# An antibody Fv against sarcosine oxidase subunit gamma

How does an antibody grip a surface that water already suits so well? Our site, on the gamma subunit of bacterial sarcosine oxidase, is a patch of strands and loops rich in serine, threonine and asparagine, with a few hydrophobic side chains among them. Any polar group we bury gives up water and needs a new partner.

The target sequence is: MANVKMHEIVKMRHGVENILISDLVAENESNVQIAHKPFLSKLLTKGIHWDSKIENAIQNRFGVLPERGRAVSNNSWTAISWGGSEYLMINTNTPSVLKGLDDHKQSGEDGIIMVDVSSAYECFSISGTAAIDLIKTCCFLDVDDPSFSINSVATCRLGSFRIVMHKISQPALFDFYVERSLAIPFVRYLAVNGYPFKVSYSKS

The starting Fv is: VH: QVQLQESGAGLVKPSETLSLTCGVAGGSINGGFLSWIRQPPGKGLEWIGEIYFTGYTNYNPSLKSRVTISVDTSKSQFSLKLSSVTAADTAVYYCARLQTNNVSARALGYWGQGTLVTVSS VL: DIQMTQSPSILSASVGDRVTITCRASQSIKKYLAWYQQKPGKAPTLVIYDASNLQSGVPSRFSGTESGTEFTLTISSLQPDDFATYYCQQLNYPPFTFGQGTKLEIK

Modelled complex:
Amino acid sequence: MANVKMHEIVKMRHGVENILISDLVAENESNVQIAHKPFLSKLLTKGIHWDSKIENAIQNRFGVLPERGRAVSNNSWTAISWGGSEYLMINTNTPSVLKGLDDHKQSGEDGIIMVDVSSAYECFSISGTAAIDLIKTCCFLDVDDPSFSINSVATCRLGSFRIVMHKISQPALFDFYVERSLAIPFVRYLAVNGYPFKVSYSKS
Amino acid sequence: QVQLQESGAGLVKPSETLSLTCGVAGGSINGGFLSWIRQPPGKGLEWIGEIYFTGYTNYNPSLKSRVTISVDTSKSQFSLKLSSVTAADTAVYYCARLQTNNVSARALGYWGQGTLVTVSS
Amino acid sequence: DIQMTQSPSILSASVGDRVTITCRASQSIKKYLAWYQQKPGKAPTLVIYDASNLQSGVPSRFSGTESGTEFTLTISSLQPDDFATYYCQQLNYPPFTFGQGTKLEIK
Repeated sequence: MANVKMHEIVKMRHGVENILISDLVAENESNVQIAHKPFLSKLLTKGIHWDSKIENAIQNRFGVLPERGRAVSNNSWTAISWGGSEYLMINTNTPSVLKGLDDHKQSGEDGIIMVDVSSAYECFSISGTAAIDLIKTCCFLDVDDPSFSINSVATCRLGSFRIVMHKISQPALFDFYVERSLAIPFVRYLAVNGYPFKVSYSKS
Repeated sequence: QVQLQESGAGLVKPSETLSLTCGVAGGSINGGFLSWIRQPPGKGLEWIGEIYFTGYTNYNPSLKSRVTISVDTSKSQFSLKLSSVTAADTAVYYCARLQTNNVSARALGYWGQGTLVTVSS
Repeated sequence: DIQMTQSPSILSASVGDRVTITCRASQSIKKYLAWYQQKPGKAPTLVIYDASNLQSGVPSRFSGTESGTEFTLTISSLQPDDFATYYCQQLNYPPFTFGQGTKLEIK
């Protein structure tokens, strides 16, 4: 498990996907689609002290500040409330991650820590007509409750996996963040539990 | 600065396929939805559909049988194909992207200039 | 599909007037309503998002409110630049439909 690289994950997922697809009655029909979102640049931010003003620092440095349990984006950054007083900052441009880290040299005055976690977490998009049914099979969080709206974020457990879930769109598009070392077992877990719904997997 | 520009043929024959491309400059196309909207001359706006950069799409059910939206992240482009066109498909076609700073409701903050596509023999 | 009904279709007003434009959704769309301004020959521009939030760069004379399924765009003191066509759009559930538009004209 720990010795599998991301390239090898794609090969193993082809094997798993082939098994799942070969078990499906119609190979082009799936009710749950899993897509890997590779190459996301990610900064985890948190306060140095328990009284740090992290919210002001996030707003000042990135131009976005989510409410608790929410995500918010601008052109360069998505800020995800990561639980507690922590925020995951996701950038789609690699140089912008370096910009955030360069600004950290000044952050002693802000009282925050920024850590590049780009390779520590993987992101998977889950969508489809049965995506909510799959999530509810695996998790007690009521993801179809009206209060769990677009850009709602929750830390939850799917089976033994602690993940952060971000609702991207209606009817059912979700981004899941999982530790890289658990990415292959997590996708397998979803595929097994999604078998009654017919699952597909793609790398973006 | 995020900038969008539509391109494609401005004249399409009936029964053929309308094909447009939107180039996105000033940033990658990650982080949100990319949309196509059209406006027949003198009429209102009609939402055609959208695509997430992972390939996930939503289409207007009235057009779903004829519409395909695709994305090419390596070129920072996304496209619209509308098959079997008629004169009713004559419109200004816009591409659009989510706003900056706060995208919680997915309002369209960036629009291309629009391109008129005429369906005529 | 969620139907968005705008009223009035045409609104005549003078500079300095306070005007309101209403958009009604056929079912709950929570706060997920945007208002756009469009001038002839131009692309729409975003005015209000999430029913009441003013887009950056939009004058403070514009405001949005909601009550149930009714949404209102208000311009407190019309300026010459405000004569345009206004569209609402629901963004709660696809298809993300627009209202039919309200043309705001000089009286």

Every structure and every change in binding here comes from computational prediction, with nothing measured at the bench. Numbering runs sequentially along each chain. Binder residues carry VH or VL, and unlabelled residues belong to the target. We compare each design with the baseline, the best one so far.

## CDR-H1 and the surrounding loops

We begin with VH Gly31Asn in CDR-H1 and VH Ala105Tyr in CDR-H3, a pair predicted to improve binding. Neither position holds a steady contact, before or after. Elsewhere, VH Tyr56 gains a hydrogen bond to the Ala172 backbone while VH Thr100 leaves Asn75, so the effect may be indirect. Both replacements enter the baseline.

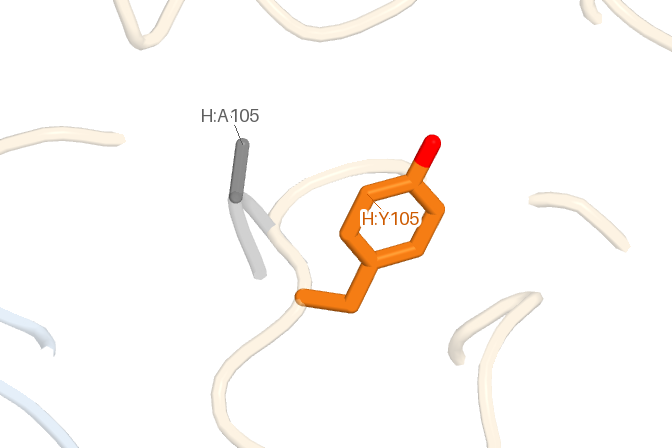
VH Ala105Tyr, with the old binder overlaid on the new pose: old side chains are gray, new ones orange and target residues blue, though none is near enough to draw here. Throughout, dashed lines are the polar contacts of just the one model drawn; the description keeps to bonds found in a majority of the models.

VH Phe53Gln in CDR-H2, with VL Tyr93Phe in CDR-L3, comes out far behind in the prediction. VL 93 still lies against Gln170 and Pro171, while VH 53 keeps Lys37 but loses Ser204. The pose shifts, and hydrogen bonds to the Ala172 and Ile150 backbones disappear. Either replacement could be responsible, and we keep neither.

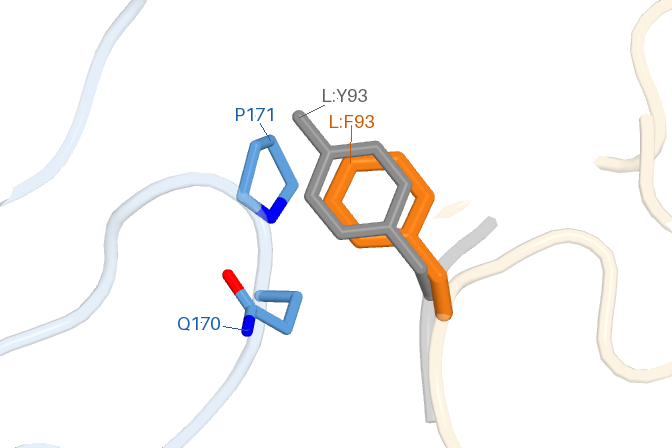
VL Tyr93Phe beside target Gln170 and Pro171.

Back in CDR-H1, VH Gly32Gln with VH Phe33Leu is favored by the calculation. VH 32 stays out of steady contact, and the leucine only grazes Leu173, where the ring met both Ser169 and Leu173. The benefit may lie in CDR-H3: VH Thr100 regains Asn75, VH Asn102 hydrogen-bonds to Thr78, and VH Val103 meets Ile168. This becomes the baseline.

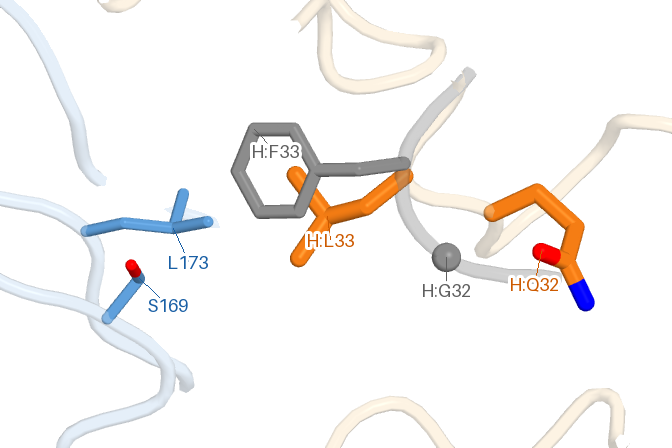
VH Phe33Leu and VH Gly32Gln, with target Ser169 and Leu173.

## Along CDR-H3

VH Val103Tyr with VL Phe96Tyr underperforms badly in silico. VH 103 trades its packing against Ile168 for a glancing contact with Val72, while VL 96 stays marginal. The pose shifts and CDR-H3 loses hydrogen bonds to Ser73 and Thr78, suggesting that this baseline accommodates the added bulk poorly. We drop both.

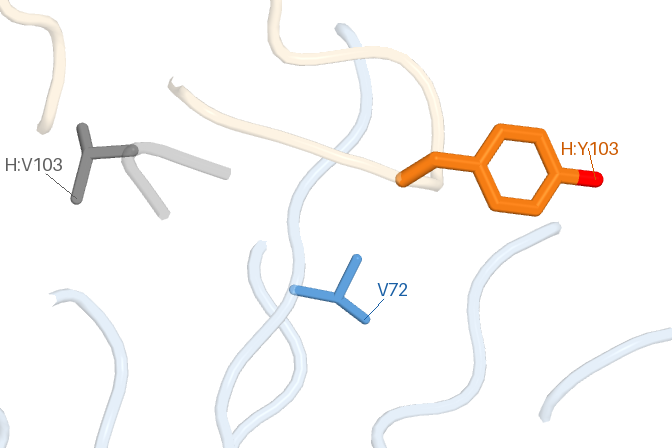
VH Val103Tyr near target Val72, with the old binder overlaid on the new pose.

VH Thr100Ser with VH Ser104Pro leaves predicted binding about the same. VH 100 loses Asn75 and just brushes Thr92. Proline gives up the hydrogen bond to Ser73 but rests against Ile168, so hydrophobic contact may offset the polar losses. The baseline stands.

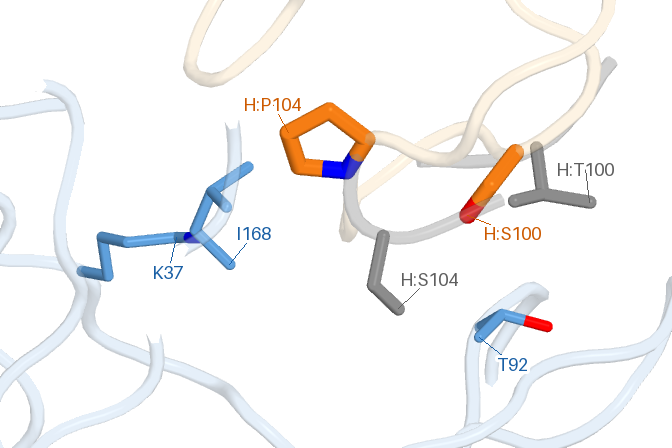
VH Ser104Pro and VH Thr100Ser with target Lys37, Thr92 and Ile168, the old binder overlaid on the new pose.

## CDR-H2 and its neighbours

VH Tyr52Leu with VH Thr100Tyr is predicted to impair binding severely. VH Tyr52 had offered a hydrogen bond to Lys37 and a ring to Leu173, a double role leucine cannot fill. The Fv now docks differently, with the leucine against Phe197 and the new tyrosine among Thr137, Asn193, Tyr195 and Pro196. New contacts need not mean progress, and we discard the pair.

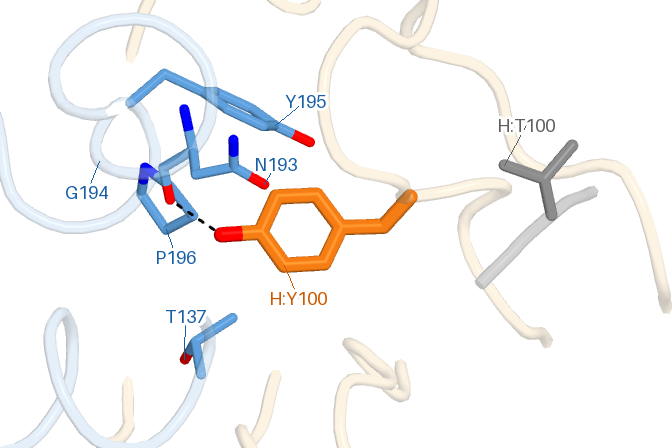
VH Thr100Tyr with target Thr137 and Asn193 to Pro196, the old binder overlaid on the new pose.

The calculation disfavors VH Phe53Thr with VH Tyr56Arg. VH 53 loses Lys37 and Ser204, and VH 56 abandons Ser127, Gly128, Ala172 and Leu173 for a salt bridge with Glu86 in a different pose. That charge pair apparently cannot make up for the rings, which we retain.

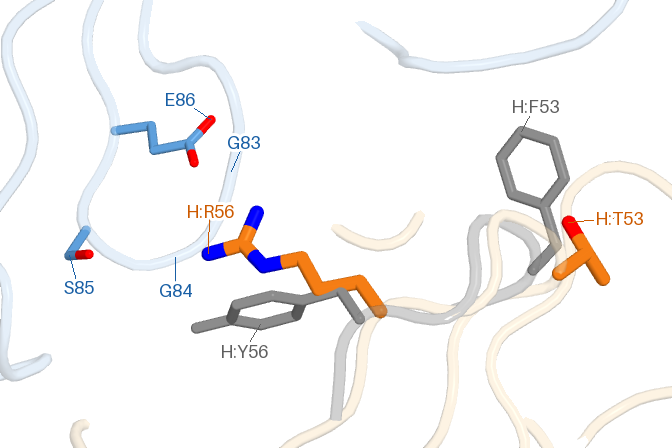
VH Tyr56Arg and VH Phe53Thr with target Gly83 to Glu86, the old binder overlaid on the new pose.

VH Asn31Gly with VH Asn101Ile is computed to be highly unfavorable. In this baseline VH Asn31 leans on Lys37, which glycine hardly reaches. VH 101 skims Thr92 either way, and VH Thr100 loses Asn75. These modest changes do not explain so large a drop. Both asparagines stay.

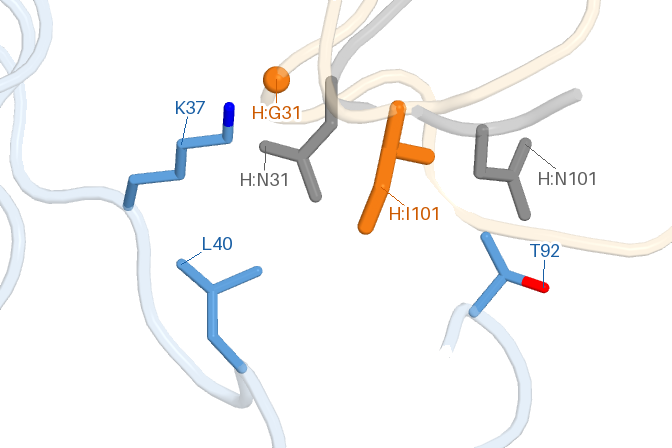
VH Asn101Ile and VH Asn31Gly, with target Lys37, Leu40 and Thr92.

VH Tyr52Gln with VH Tyr56Met falls far behind in the prediction. The Fv cannot be placed reliably, so we have no new contacts to read. Both tyrosines had combined packing against Leu173 with a hydrogen bond, and flexible chains may be poor substitutes for their flat rings. The baseline holds.

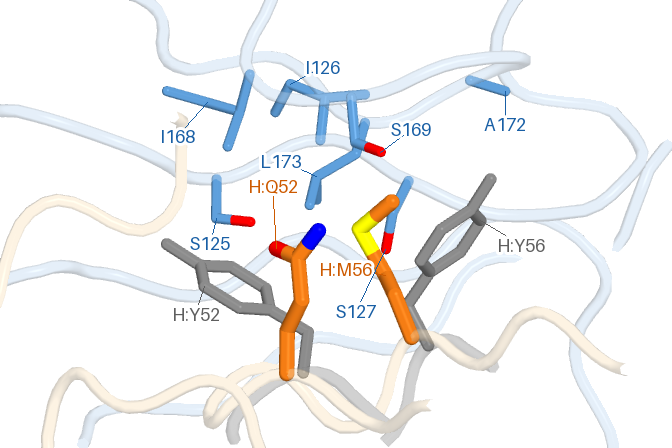
VH Tyr56Met and VH Tyr52Gln overlaid on the earlier pose, with target residues including Ser127, Ile168 and Leu173.

VH Thr54Asn with VH Asn101Lys is strongly disfavored by the calculation. Again, no trustworthy pose emerges. The old residues met Ala35 and, faintly, Thr92, which tells us little about why. Neither replacement goes forward.

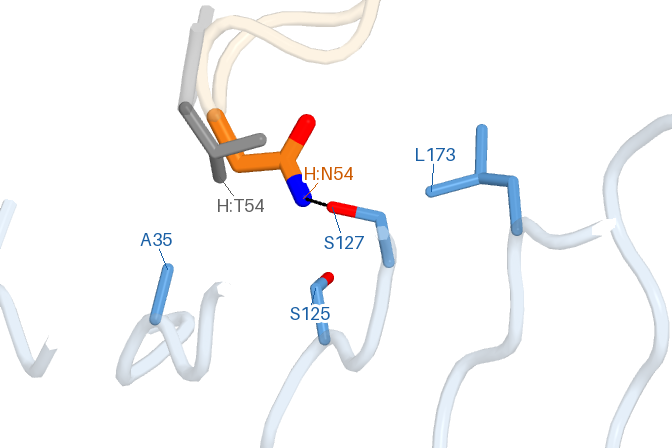
VH Thr54Asn with target Ala35, Ser125, Ser127 and Leu173.

## Around target Ser169 and Leu173

Together, VH Leu33Phe, VH Phe53Tyr and VL Phe96Tyr outperform the baseline in silico. The restored VH Phe33 covers Ile168, Ser169 and Leu173, far more than leucine reached. VH Tyr53 keeps Lys37 but not Ser204, and VL Tyr96 lightly touches Ser169 and Gln170. Fuller coverage of the hydrophobic patch is a plausible reason, though no replacement is isolated. All three go forward.

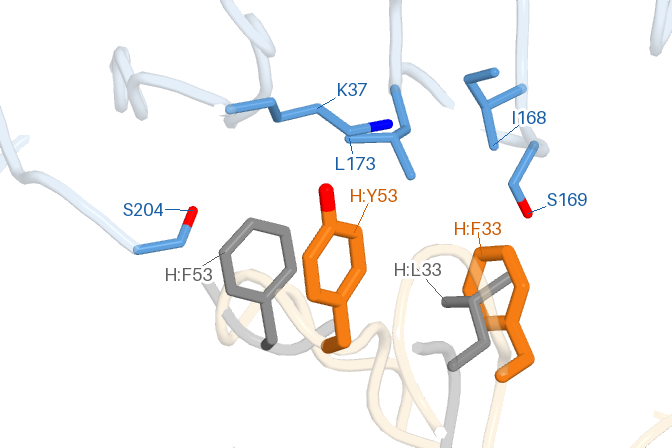
VH Leu33Phe and VH Phe53Tyr, with target Lys37, Ile168, Ser169, Leu173 and Ser204.

VH Tyr56Phe with VH Val103Tyr comes out ahead in the prediction. VH 56 loses its hydrogen bond to the Gln170 backbone but keeps Ser127 and Leu173 and adds Ser169. VH 103 swaps a faint contact with Ser73 for faint ones around Ile150 and Ile168. Meanwhile, VH Arg97 hydrogen-bonds to Asn75, and VH Asn101 to the Asn74 backbone. We adopt both replacements. The baseline now holds VH Tyr103 and VL Tyr96, the very pair that fared badly earlier, so context evidently matters.

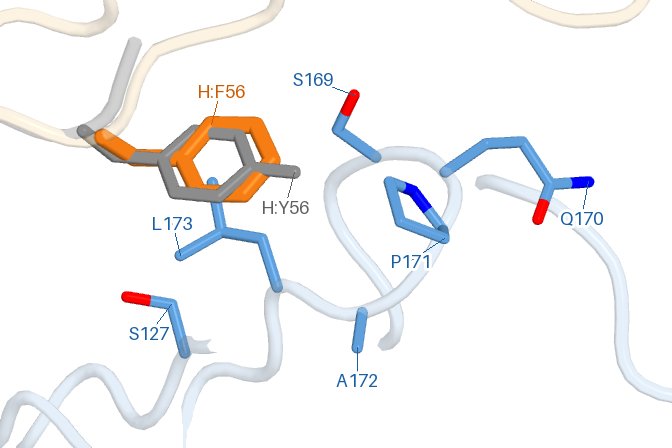
VH Tyr56Phe with target Ser127 and Ser169 to Leu173.

VH Phe56Tyr with VH Thr100Ser is predicted to impair binding. The hydroxyl recovers the Gln170 bond, but the ring loses Ser169. VH 100 goes from resting on Asn74 to skimming that stretch, and VH Arg97 releases Asn75. One regained hydrogen bond seems not to repay these losses, so we keep the baseline.

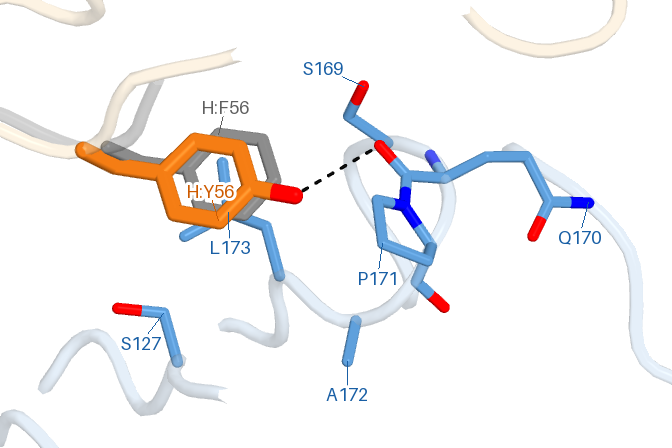
VH Phe56Tyr with target Ser127 and Ser169 to Leu173.

## The target loops at Asn74 and Gln170

VH Asn101Ser with VL Tyr96Phe underperforms in silico. The asparagine had bonded to the Asn74 backbone and lain against Asn75, whereas serine, perhaps too short, only grazes Ser73 and Thr78. VL 96 also loses its light touch on Ile150 and Ser169. We take neither.

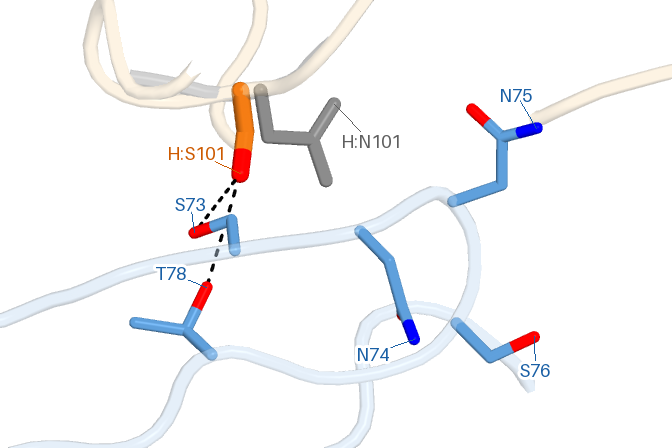
VH Asn101Ser with target Ser73 to Ser76 and Thr78.

In CDR-H2, VH Phe56Asp with VH Asn58Thr is computed to be very unfavorable. The pair removes the ring on Leu173 and the amide bonded to the Gln170 backbone, and no dependable pose remains. Burying a carboxylate beside leucine is probably costly, though we cannot separate the two effects. Both are dropped.

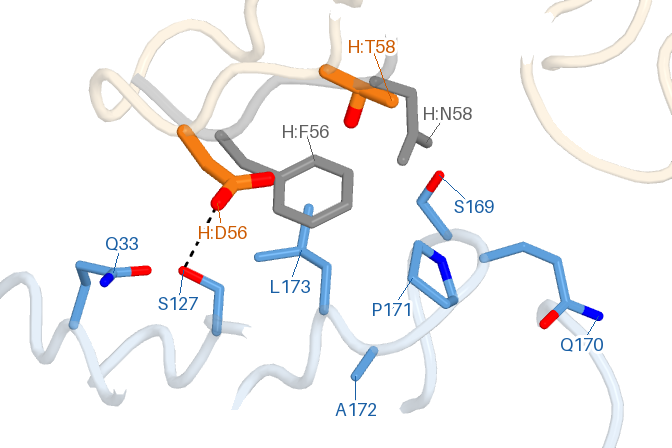
VH Phe56Asp and VH Asn58Thr, with target residues including Ser127, Gln170 and Leu173.

VH Asn58Tyr with VH Asn101Thr lands far behind in the prediction. The tyrosine finds Pro171 and the threonine Thr92, but the bonds to the Gln170 and Asn74 backbones are gone. Packing appears a poor exchange for them, and the baseline is unchanged.

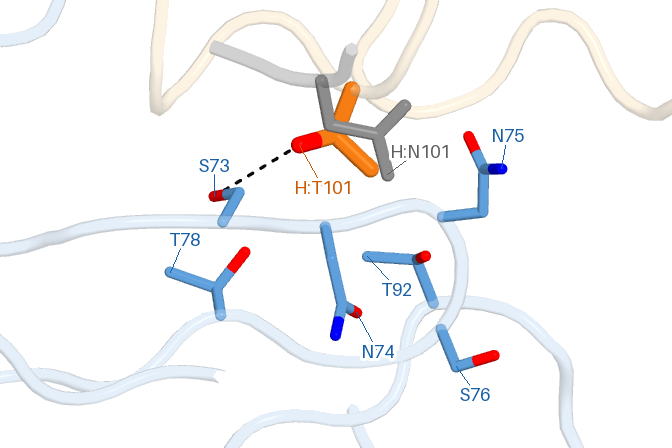
VH Asn101Thr with target Ser73 to Ser76, Thr78 and Thr92.

The calculation heavily disfavors the combination of VH Phe56Tyr, VH Asn101Ile and VH Ser104Pro. The tyrosine again bonds to Gln170, but VH 101 and VH 104 lose their bonds to the Asn74 and Ser73 backbones, and VH Arg97 leaves Asn75. Nonpolar side chains may leave this polar stretch short of partners. We keep none of them.

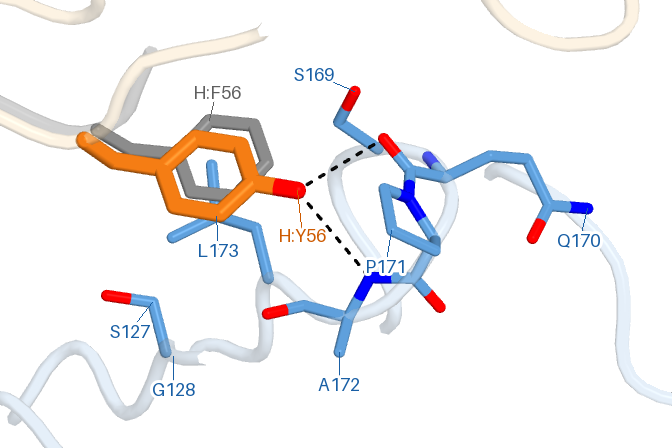
VH Phe56Tyr with target Ser127, Gly128 and Ser169 to Leu173.

## The whole interface

The best design carries VH Gly31Asn, Gly32Gln, Phe53Tyr, Tyr56Phe, Val103Tyr and Ala105Tyr, together with VL Phe96Tyr. It comes out far ahead of the start in the prediction, with a confidently modelled interface.

Its sequence is: VH: QVQLQESGAGLVKPSETLSLTCGVAGGSINNQFLSWIRQPPGKGLEWIGEIYYTGFTNYNPSLKSRVTISVDTSKSQFSLKLSSVTAADTAVYYCARLQTNNYSYRALGYWGQGTLVTVSS VL: DIQMTQSPSILSASVGDRVTITCRASQSIKKYLAWYQQKPGKAPTLVIYDASNLQSGVPSRFSGTESGTEFTLTISSLQPDDFATYYCQQLNYPPYTFGQGTKLEIK

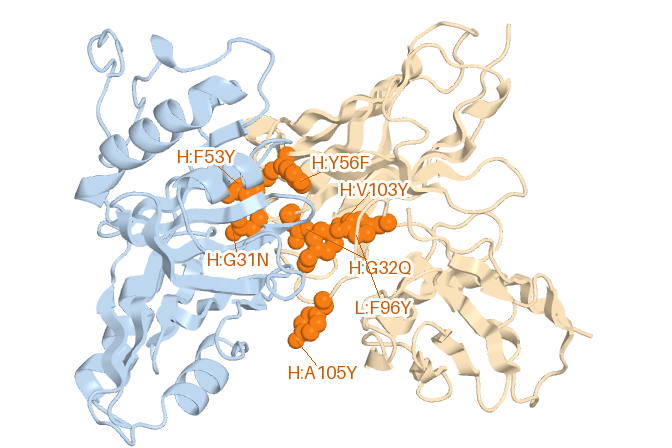
The final complex, with the target pale blue, the binder pale orange and side chains that differ from the start as orange spheres.

So what does this target want? The predictions favor aromatic rings at VH 33, 52 and 56 over Ile168, Ser169 and Leu173. Around Lys37, they favor hydrogen bonds from VH Asn31 and VH Tyr52, with a ring at VH 53 alongside. At Gln170, VH Asn58 bonds to the backbone while VL Tyr93 and VL Pro94 supply packing.

Along Ser73 to Thr78, they favor polar partners: VH Arg97, VH Asn101, VH Asn102 and VH Ser104. Every design that replaces VH Asn101 falls behind, even where it makes little contact, so its hydrogen bond cannot be the whole story.

They argue against nonaromatic residues at VH 52, 53 and 56, and against giving up the amides at VH 58 and 101. Because the replacements always come in groups, these preferences describe combinations, and a side chain disfavored on one baseline may suit another.